Researcher: This site on ferrous iron transport protein A, FeoA, combines hydrophobic helix side chains, an exposed strand backbone and scattered charges. How does a nanobody cover the greasy surface while satisfying the polar groups around it?

The target sequence is: MIKKLSELKSGEQGTLSSYGTGGDLELKRHLLGMGFIKGADIEVEKVAPLGDPMQIKVKGYSVCLRKEEARNIDVEV

The starting nanobody is: QVQLQESGGGLVQPGSSLRLSCAASGFTFSSYSMAWVRQAPGKGPEWVSSIYKTDATTWYATSVKGRFSISRDNPSKTLYLQMNSLRPEDSAVYYCARHRPGGEPNDYDYRGQGTQVTVSS

The two are predicted to dock like this:
Amino acid sequence: MIKKLSELKSGEQGTLSSYGTGGDLELKRHLLGMGFIKGADIEVEKVAPLGDPMQIKVKGYSVCLRKEEARNIDVEV
Amino acid sequence: QVQLQESGGGLVQPGSSLRLSCAASGFTFSSYSMAWVRQAPGKGPEWVSSIYKTDATTWYATSVKGRFSISRDNPSKTLYLQMNSLRPEDSAVYYCARHRPGGEPNDYDYRGQGTQVTVSS
């Protein structure tokens, strides 16, 4: 099943599937360079009380993303 | 000239909080991703946290996740690191660093002189 990363709740896990095209290419390059890539296992650690930002565990680090950016990321659950 | 000046370090007890500041000048602050890097005596530099040129995206090393929070105020050209639940292993000189545009994620072209954080009883 494919969901947008923005749709996952605290404690849910998945595998990063794809990025959307366009958007902030510098941010995408930085995320890709840190290993936030297709095939990476991720876990949503927290979603702030207002639903933004989301904290996501990846091997070796955590990243906090706004829901706007998370809407452009597909995750296989 | 690019200048980065860290402040806010000190000697504190375990469990305490500190907030580090980095005053930036000599460049368009809002165009650069920024980082905190720390170095303990006898060890190599350790990346702590980064923040994208906007404040929308932040990254944390596993060792500080949930305890440290990076932030920036682009109008005042200031980078911050809020450090909570400090532990003795957090003792280090903390450096504010600027990410090199287009470079590798850990590629910094400037850093400040550092501010000392010491956590001990």

Modeller: Mostly through CDR2 and the adjoining framework, which meet both helix and strand, while CDR3 rests against the helix. All structures and binding effects here are computed estimates, untested by experiment. Numbering runs sequentially along each chain, not by an antibody scheme.

Researcher: Each round is compared with the incumbent, the best design so far. What does A to D at position 56 do?

Modeller: It is predicted to weaken binding greatly. In CDR2, A56 lies against target R66, but the aspartate variant has no reliable bound arrangement. A nearby opposite charge apparently does not guarantee a useful salt bridge.

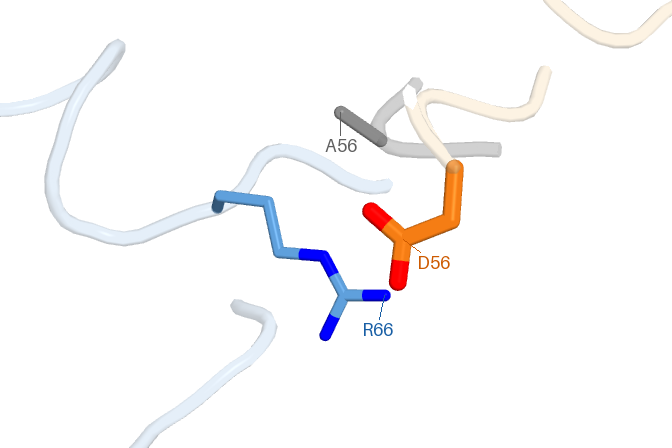
A to D at position 56, overlaid on the earlier pose, with the old side chain gray, the new orange and target R66 blue. These views use one predicted model apiece and draw its polar contacts as dashes; only those that persist from model to model count as bonds in the text.

Researcher: And T to I at position 57?

Modeller: Predicted affinity falls sharply. This CDR2 threonine contacts target L27 and L65, and with isoleucine the nanobody's placement becomes uncertain. Those leucines might seem to welcome a greasier partner, but the extra bulk or missing hydroxyl may outweigh that.

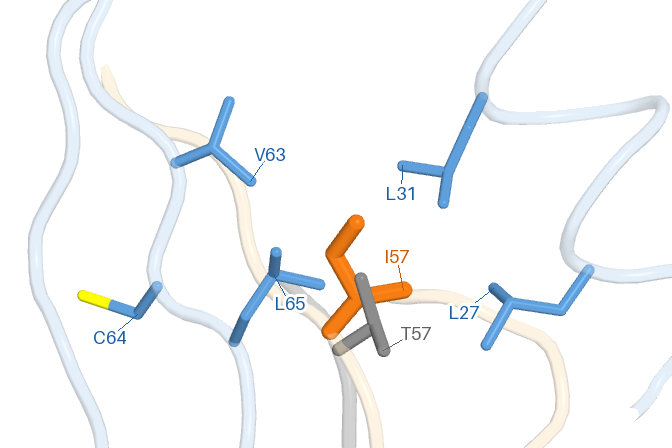
T to I at position 57, with target L27, L31, V63, C64 and L65.

Researcher: What about T to W at position 57?

Modeller: It ranks far worse. No dependable complex emerges to show what replaces threonine's leucine contacts. An indole is plausibly too large for this spot between the target's helix and strand.

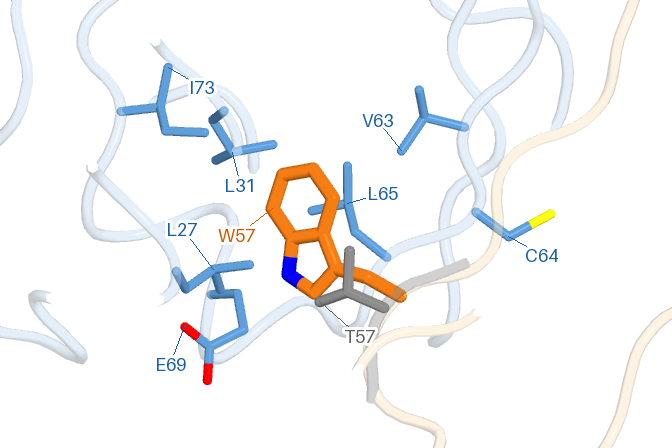
T to W at position 57, with target residues including L27, L65 and I73.

Researcher: How does A to G at position 56 fare?

Modeller: It is much less likely to bind, by the model. Glycine removes the methyl group beside target R66, and the binding geometry is unresolved. Lost packing or a looser CDR2 backbone could be responsible.

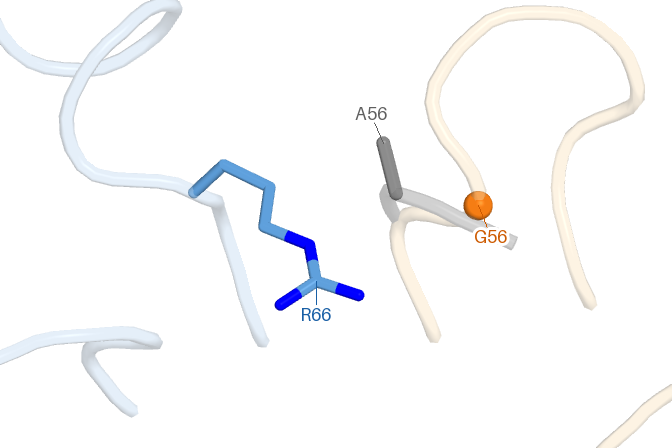
A to G at position 56, overlaid on the earlier pose beside target R66.

Researcher: What happens with D to R at position 55?

Modeller: Predicted affinity is essentially unchanged, so the start remains the incumbent. In CDR2, D55 forms a salt bridge with target R66, whereas arginine pairs with target D24, E68 and E69. Either charge finds partners, and the cost of shedding water may offset the new pairings.

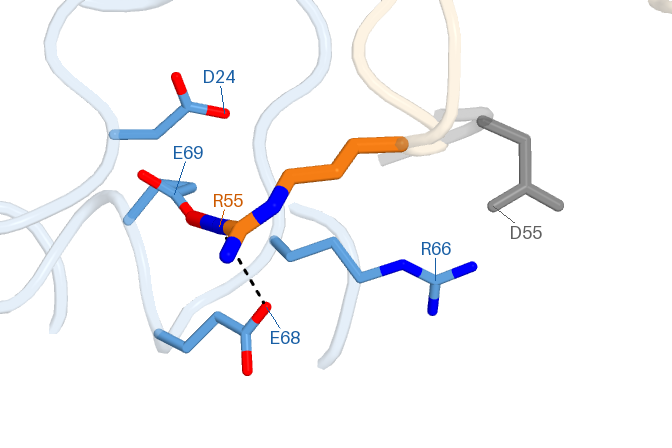
D to R at position 55, with target D24, R66, E68 and E69.

Researcher: And T to D at position 58?

Modeller: This is expected to be a far weaker binder. The backbone of CDR2's T58 hydrogen-bonds to that of target C64, while the variant cannot be placed reliably. Threonine favors an extended strand more than aspartate does, so the change may undermine that pairing.

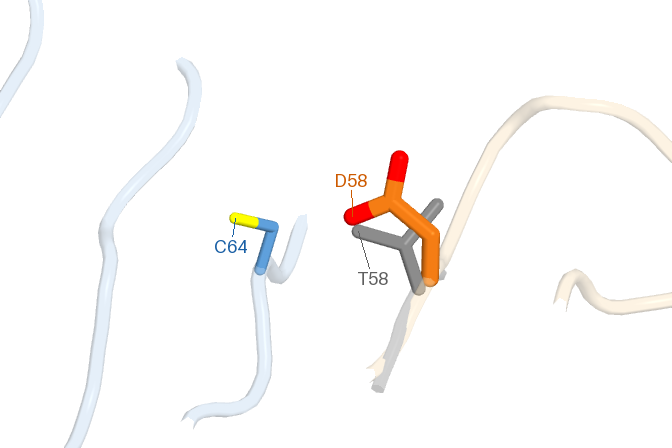
T to D at position 58, with target C64.

Researcher: What comes of Y to R at position 52?

Modeller: It ranks much worse. In CDR2, Y52 nestles against target D24, E26 and L27, hydrogen-bonding to D24 and the L27 backbone. Arginine yields no convincing complex, suggesting that a complementary charge cannot replace the ring's fit.

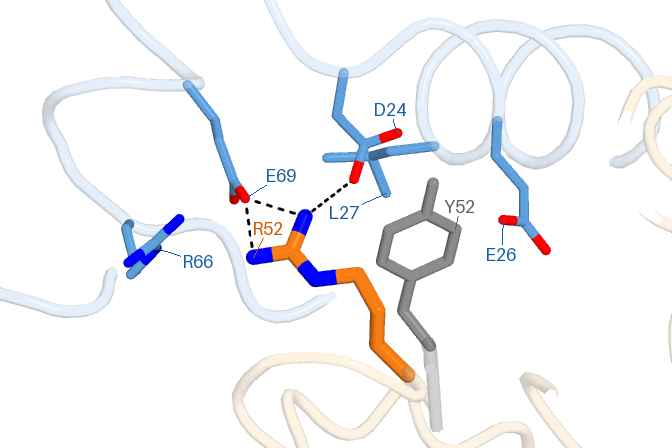
Y to R at position 52, with target residues including D24, E26 and L27.

Researcher: How about T to F at position 57?

Modeller: It is predicted to weaken binding severely. Threonine's fit against target L27 and L65 gives way to an uncertain arrangement. Isoleucine, tryptophan and phenylalanine all add bulk and remove the hydroxyl, so these possible causes remain entangled.

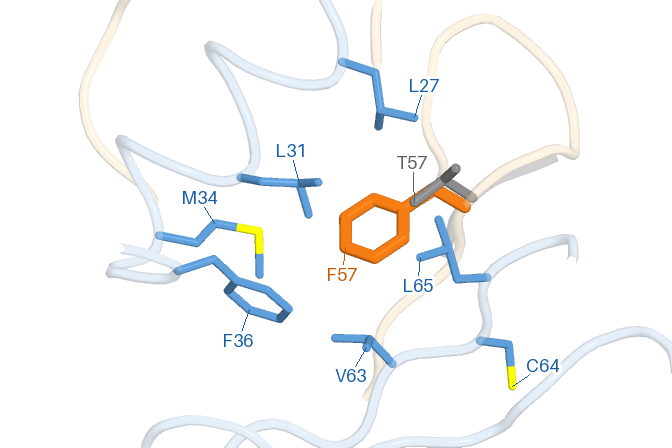
T to F at position 57, with target residues including L27, L31, F36 and L65.

Researcher: What does K to S at position 53 do?

Modeller: Predicted affinity falls steeply. In CDR2, K53 lies along target E26 and forms a salt bridge with it. Serine is short and neutral, probably supplying neither interaction, though the variant's contacts cannot be trusted.

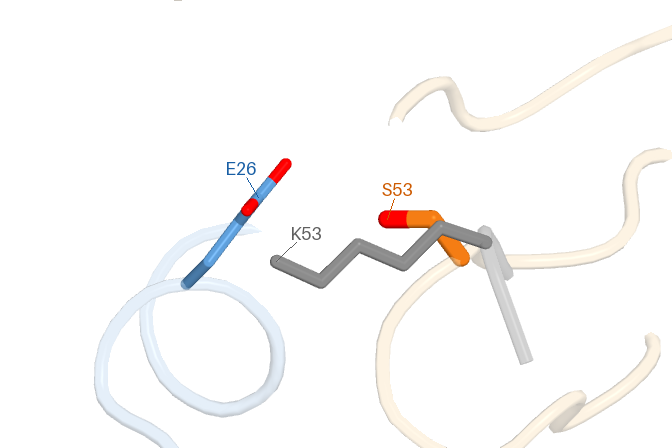
K to S at position 53, overlaid on the earlier pose beside target E26.

Researcher: And K to Y at position 53?

Modeller: By the model, it is far less likely to bind. Tyrosine cannot reproduce the salt bridge to target E26, and no clear binding mode appears. Size alone seems a poor substitute for lysine's flexible, charged reach.

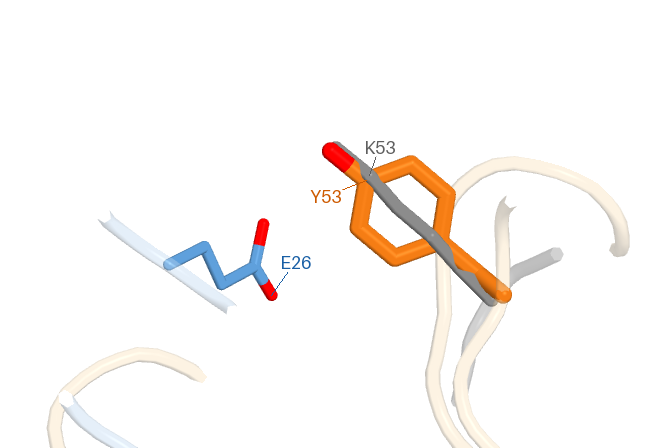
K to Y at position 53, overlaid on the earlier pose beside target E26.

Researcher: What about Y to M at position 52?

Modeller: It ranks far worse. Methionine lacks the ring and hydroxyl that tyrosine presents to target D24, E26 and L27, and the complex is poorly defined. Together with arginine, this suggests a need for rigid packing with well-placed hydrogen bonds.

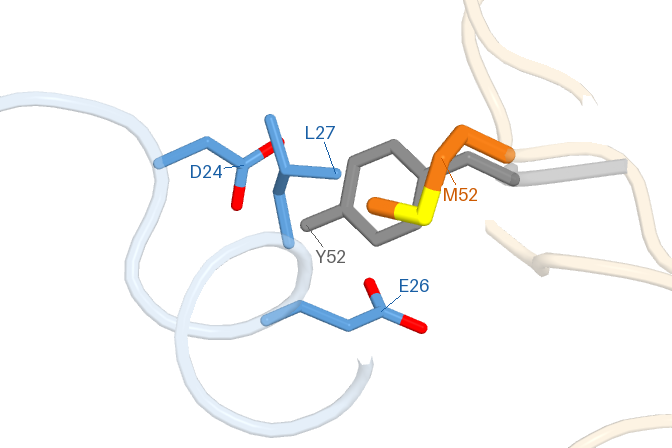
Y to M at position 52, with target D24, E26 and L27.

Researcher: How does H to I at position 99 fare?

Modeller: It is predicted to strengthen binding greatly, and this variant becomes the incumbent. Both histidine and isoleucine only graze target H30, so these contacts do not explain the gain. Isoleucine might support a more suitable shape for its loop, CDR3.

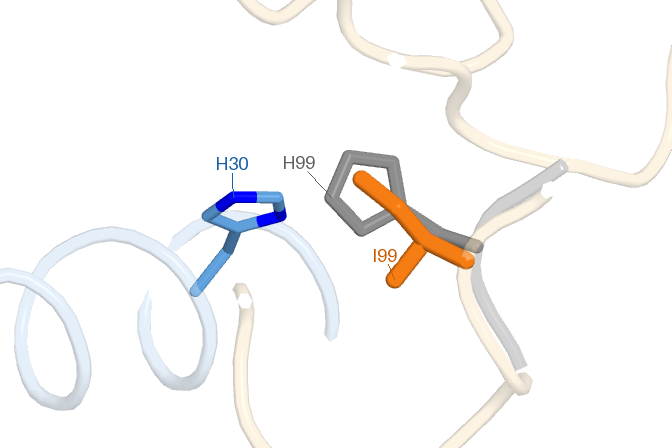
H to I at position 99, with target H30.

Researcher: With I99 carried forward, what does W to L at position 59 do?

Modeller: Predicted affinity falls a long way. This CDR2 tryptophan spans target L27, H30, L31 and M34 on the helix and Y61 and V63 on the strand. Leucine leaves the placement uncertain, probably because it is too small to cover that patch.

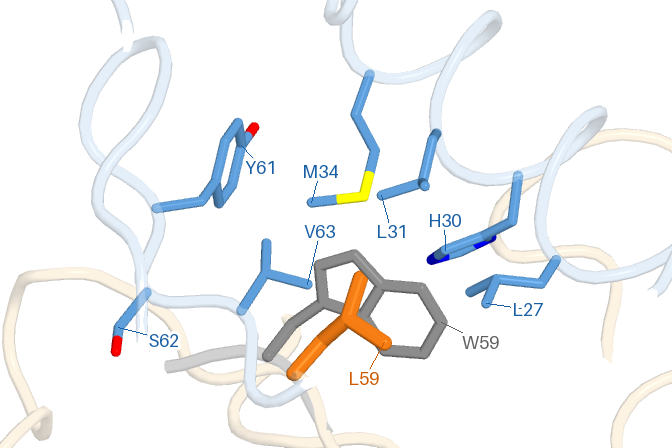
W to L at position 59, with target residues including L27, M34, Y61 and V63.

Researcher: And A to M at position 56?

Modeller: It is expected to be a weaker binder. Methionine keeps alanine's contact with target R66 and also reaches E68, but the incumbent's hydrogen bond from the binder's G102 backbone to target R29 disappears. The larger side chain may shift how the nanobody sits.

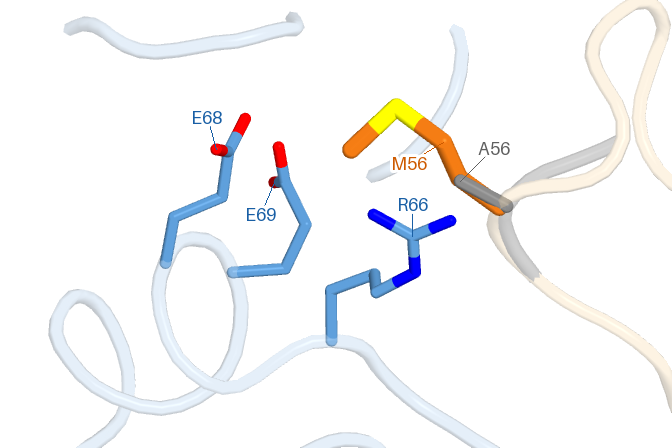
A to M at position 56, with target R66, E68 and E69.

Researcher: What happens with K to N at position 53?

Modeller: It ranks worse. Asparagine only brushes target E26, losing lysine's salt bridge, and binder G102 again loses its bond to target R29. Serine, tyrosine and asparagine together suggest that the positive charge matters.

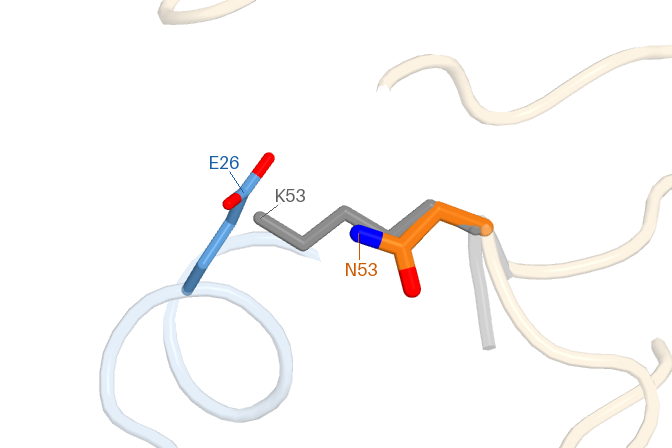
K to N at position 53, with target E26.

Researcher: What about N to H at position 106?

Modeller: Predicted affinity rises, and H106 joins I99 in the incumbent. The CDR3 asparagine has no consistent target contact, whereas histidine rests against target M34. Its ring plausibly covers more of that hydrophobic side chain.

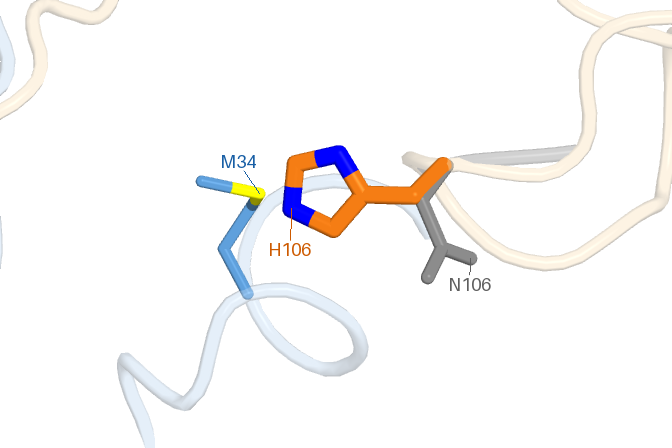
N to H at position 106, with target M34.

Researcher: How does W to Y at position 59 fare?

Modeller: It is predicted to weaken binding greatly. Tyrosine retains contact with target H30, L31, M34, Y61 and V63 but loses L27. An aromatic ring alone seems insufficient, and the leucine result likewise points to a need for tryptophan's full breadth.

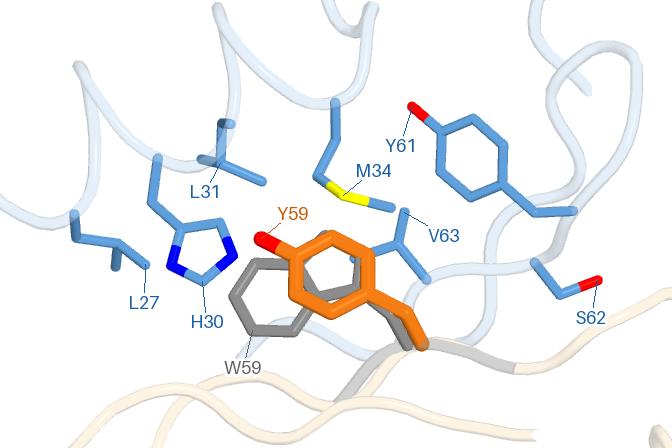
W to Y at position 59, with target residues including L27, H30, M34 and Y61.

Researcher: And D to G at position 55?

Modeller: It ranks better and is kept. In the incumbent, D55 only skims target R66. Glycine makes no lasting contact, and binder T57 loses touch with target L65, so the contacts do not explain the gain. Glycine may ease the CDR2 turn.

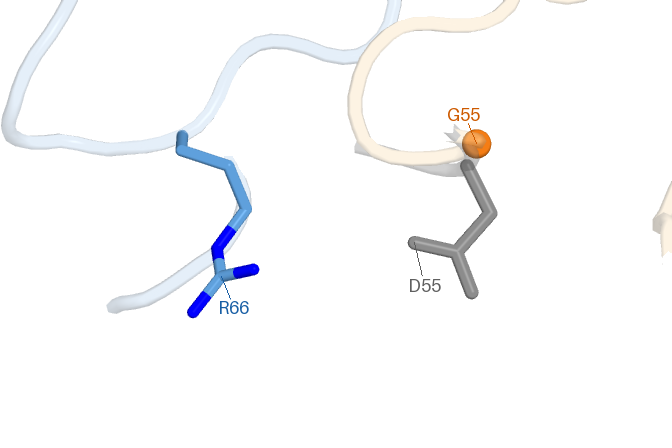
D to G at position 55, with target R66.

Researcher: Which design ranks best overall?

Modeller: The one combining H to I at position 99, N to H at position 106 and D to G at position 55. It ranks far better than the start, with a confidently predicted interface.

Its sequence is: QVQLQESGGGLVQPGSSLRLSCAASGFTFSSYSMAWVRQAPGKGPEWVSSIYKTGATTWYATSVKGRFSISRDNPSKTLYLQMNSLRPEDSAVYYCARIRPGGEPHDYDYRGQGTQVTVSS

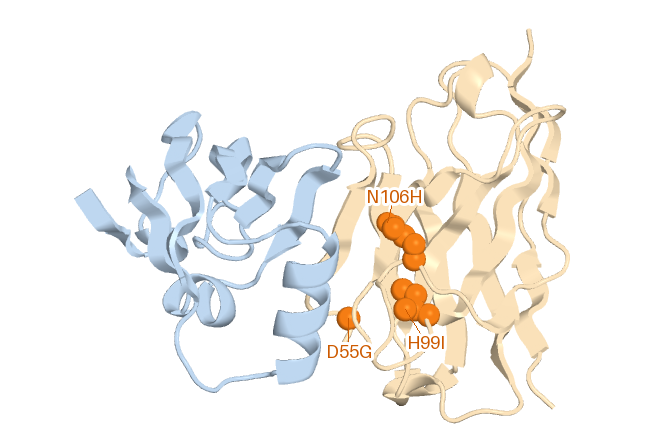
The whole final complex, with the target pale blue, the binder pale orange and side chains differing from the start as orange spheres.

Researcher: What does this target want from a binder?

Modeller: The predictions favor broad hydrophobic cover beside backbone pairing. Binder W59 bridges helix and strand, while W47, P105 and H106 gather around target M34, and binder I99 now rests against target H30. Binder T58 and Y60 pair through their backbones with target C64 and S62, and binder T62 hydrogen-bonds to the backbone of target G60 and Y61.

Around that core, they favor tyrosine at binder position 52 for target D24 and L27, and lysine at 53 for target E26, with another salt bridge joining binder K65 to target E45. The intervening CDR2 residues fare best small: glycine at 55, alanine at 56 and threonine at 57.

The predictions argue against shrinking binder W59, trading Y52 for a flexible chain, neutralizing K53, putting larger hydrophobic groups at 56 or 57, using glycine at 56, or placing aspartate at 56 or 58.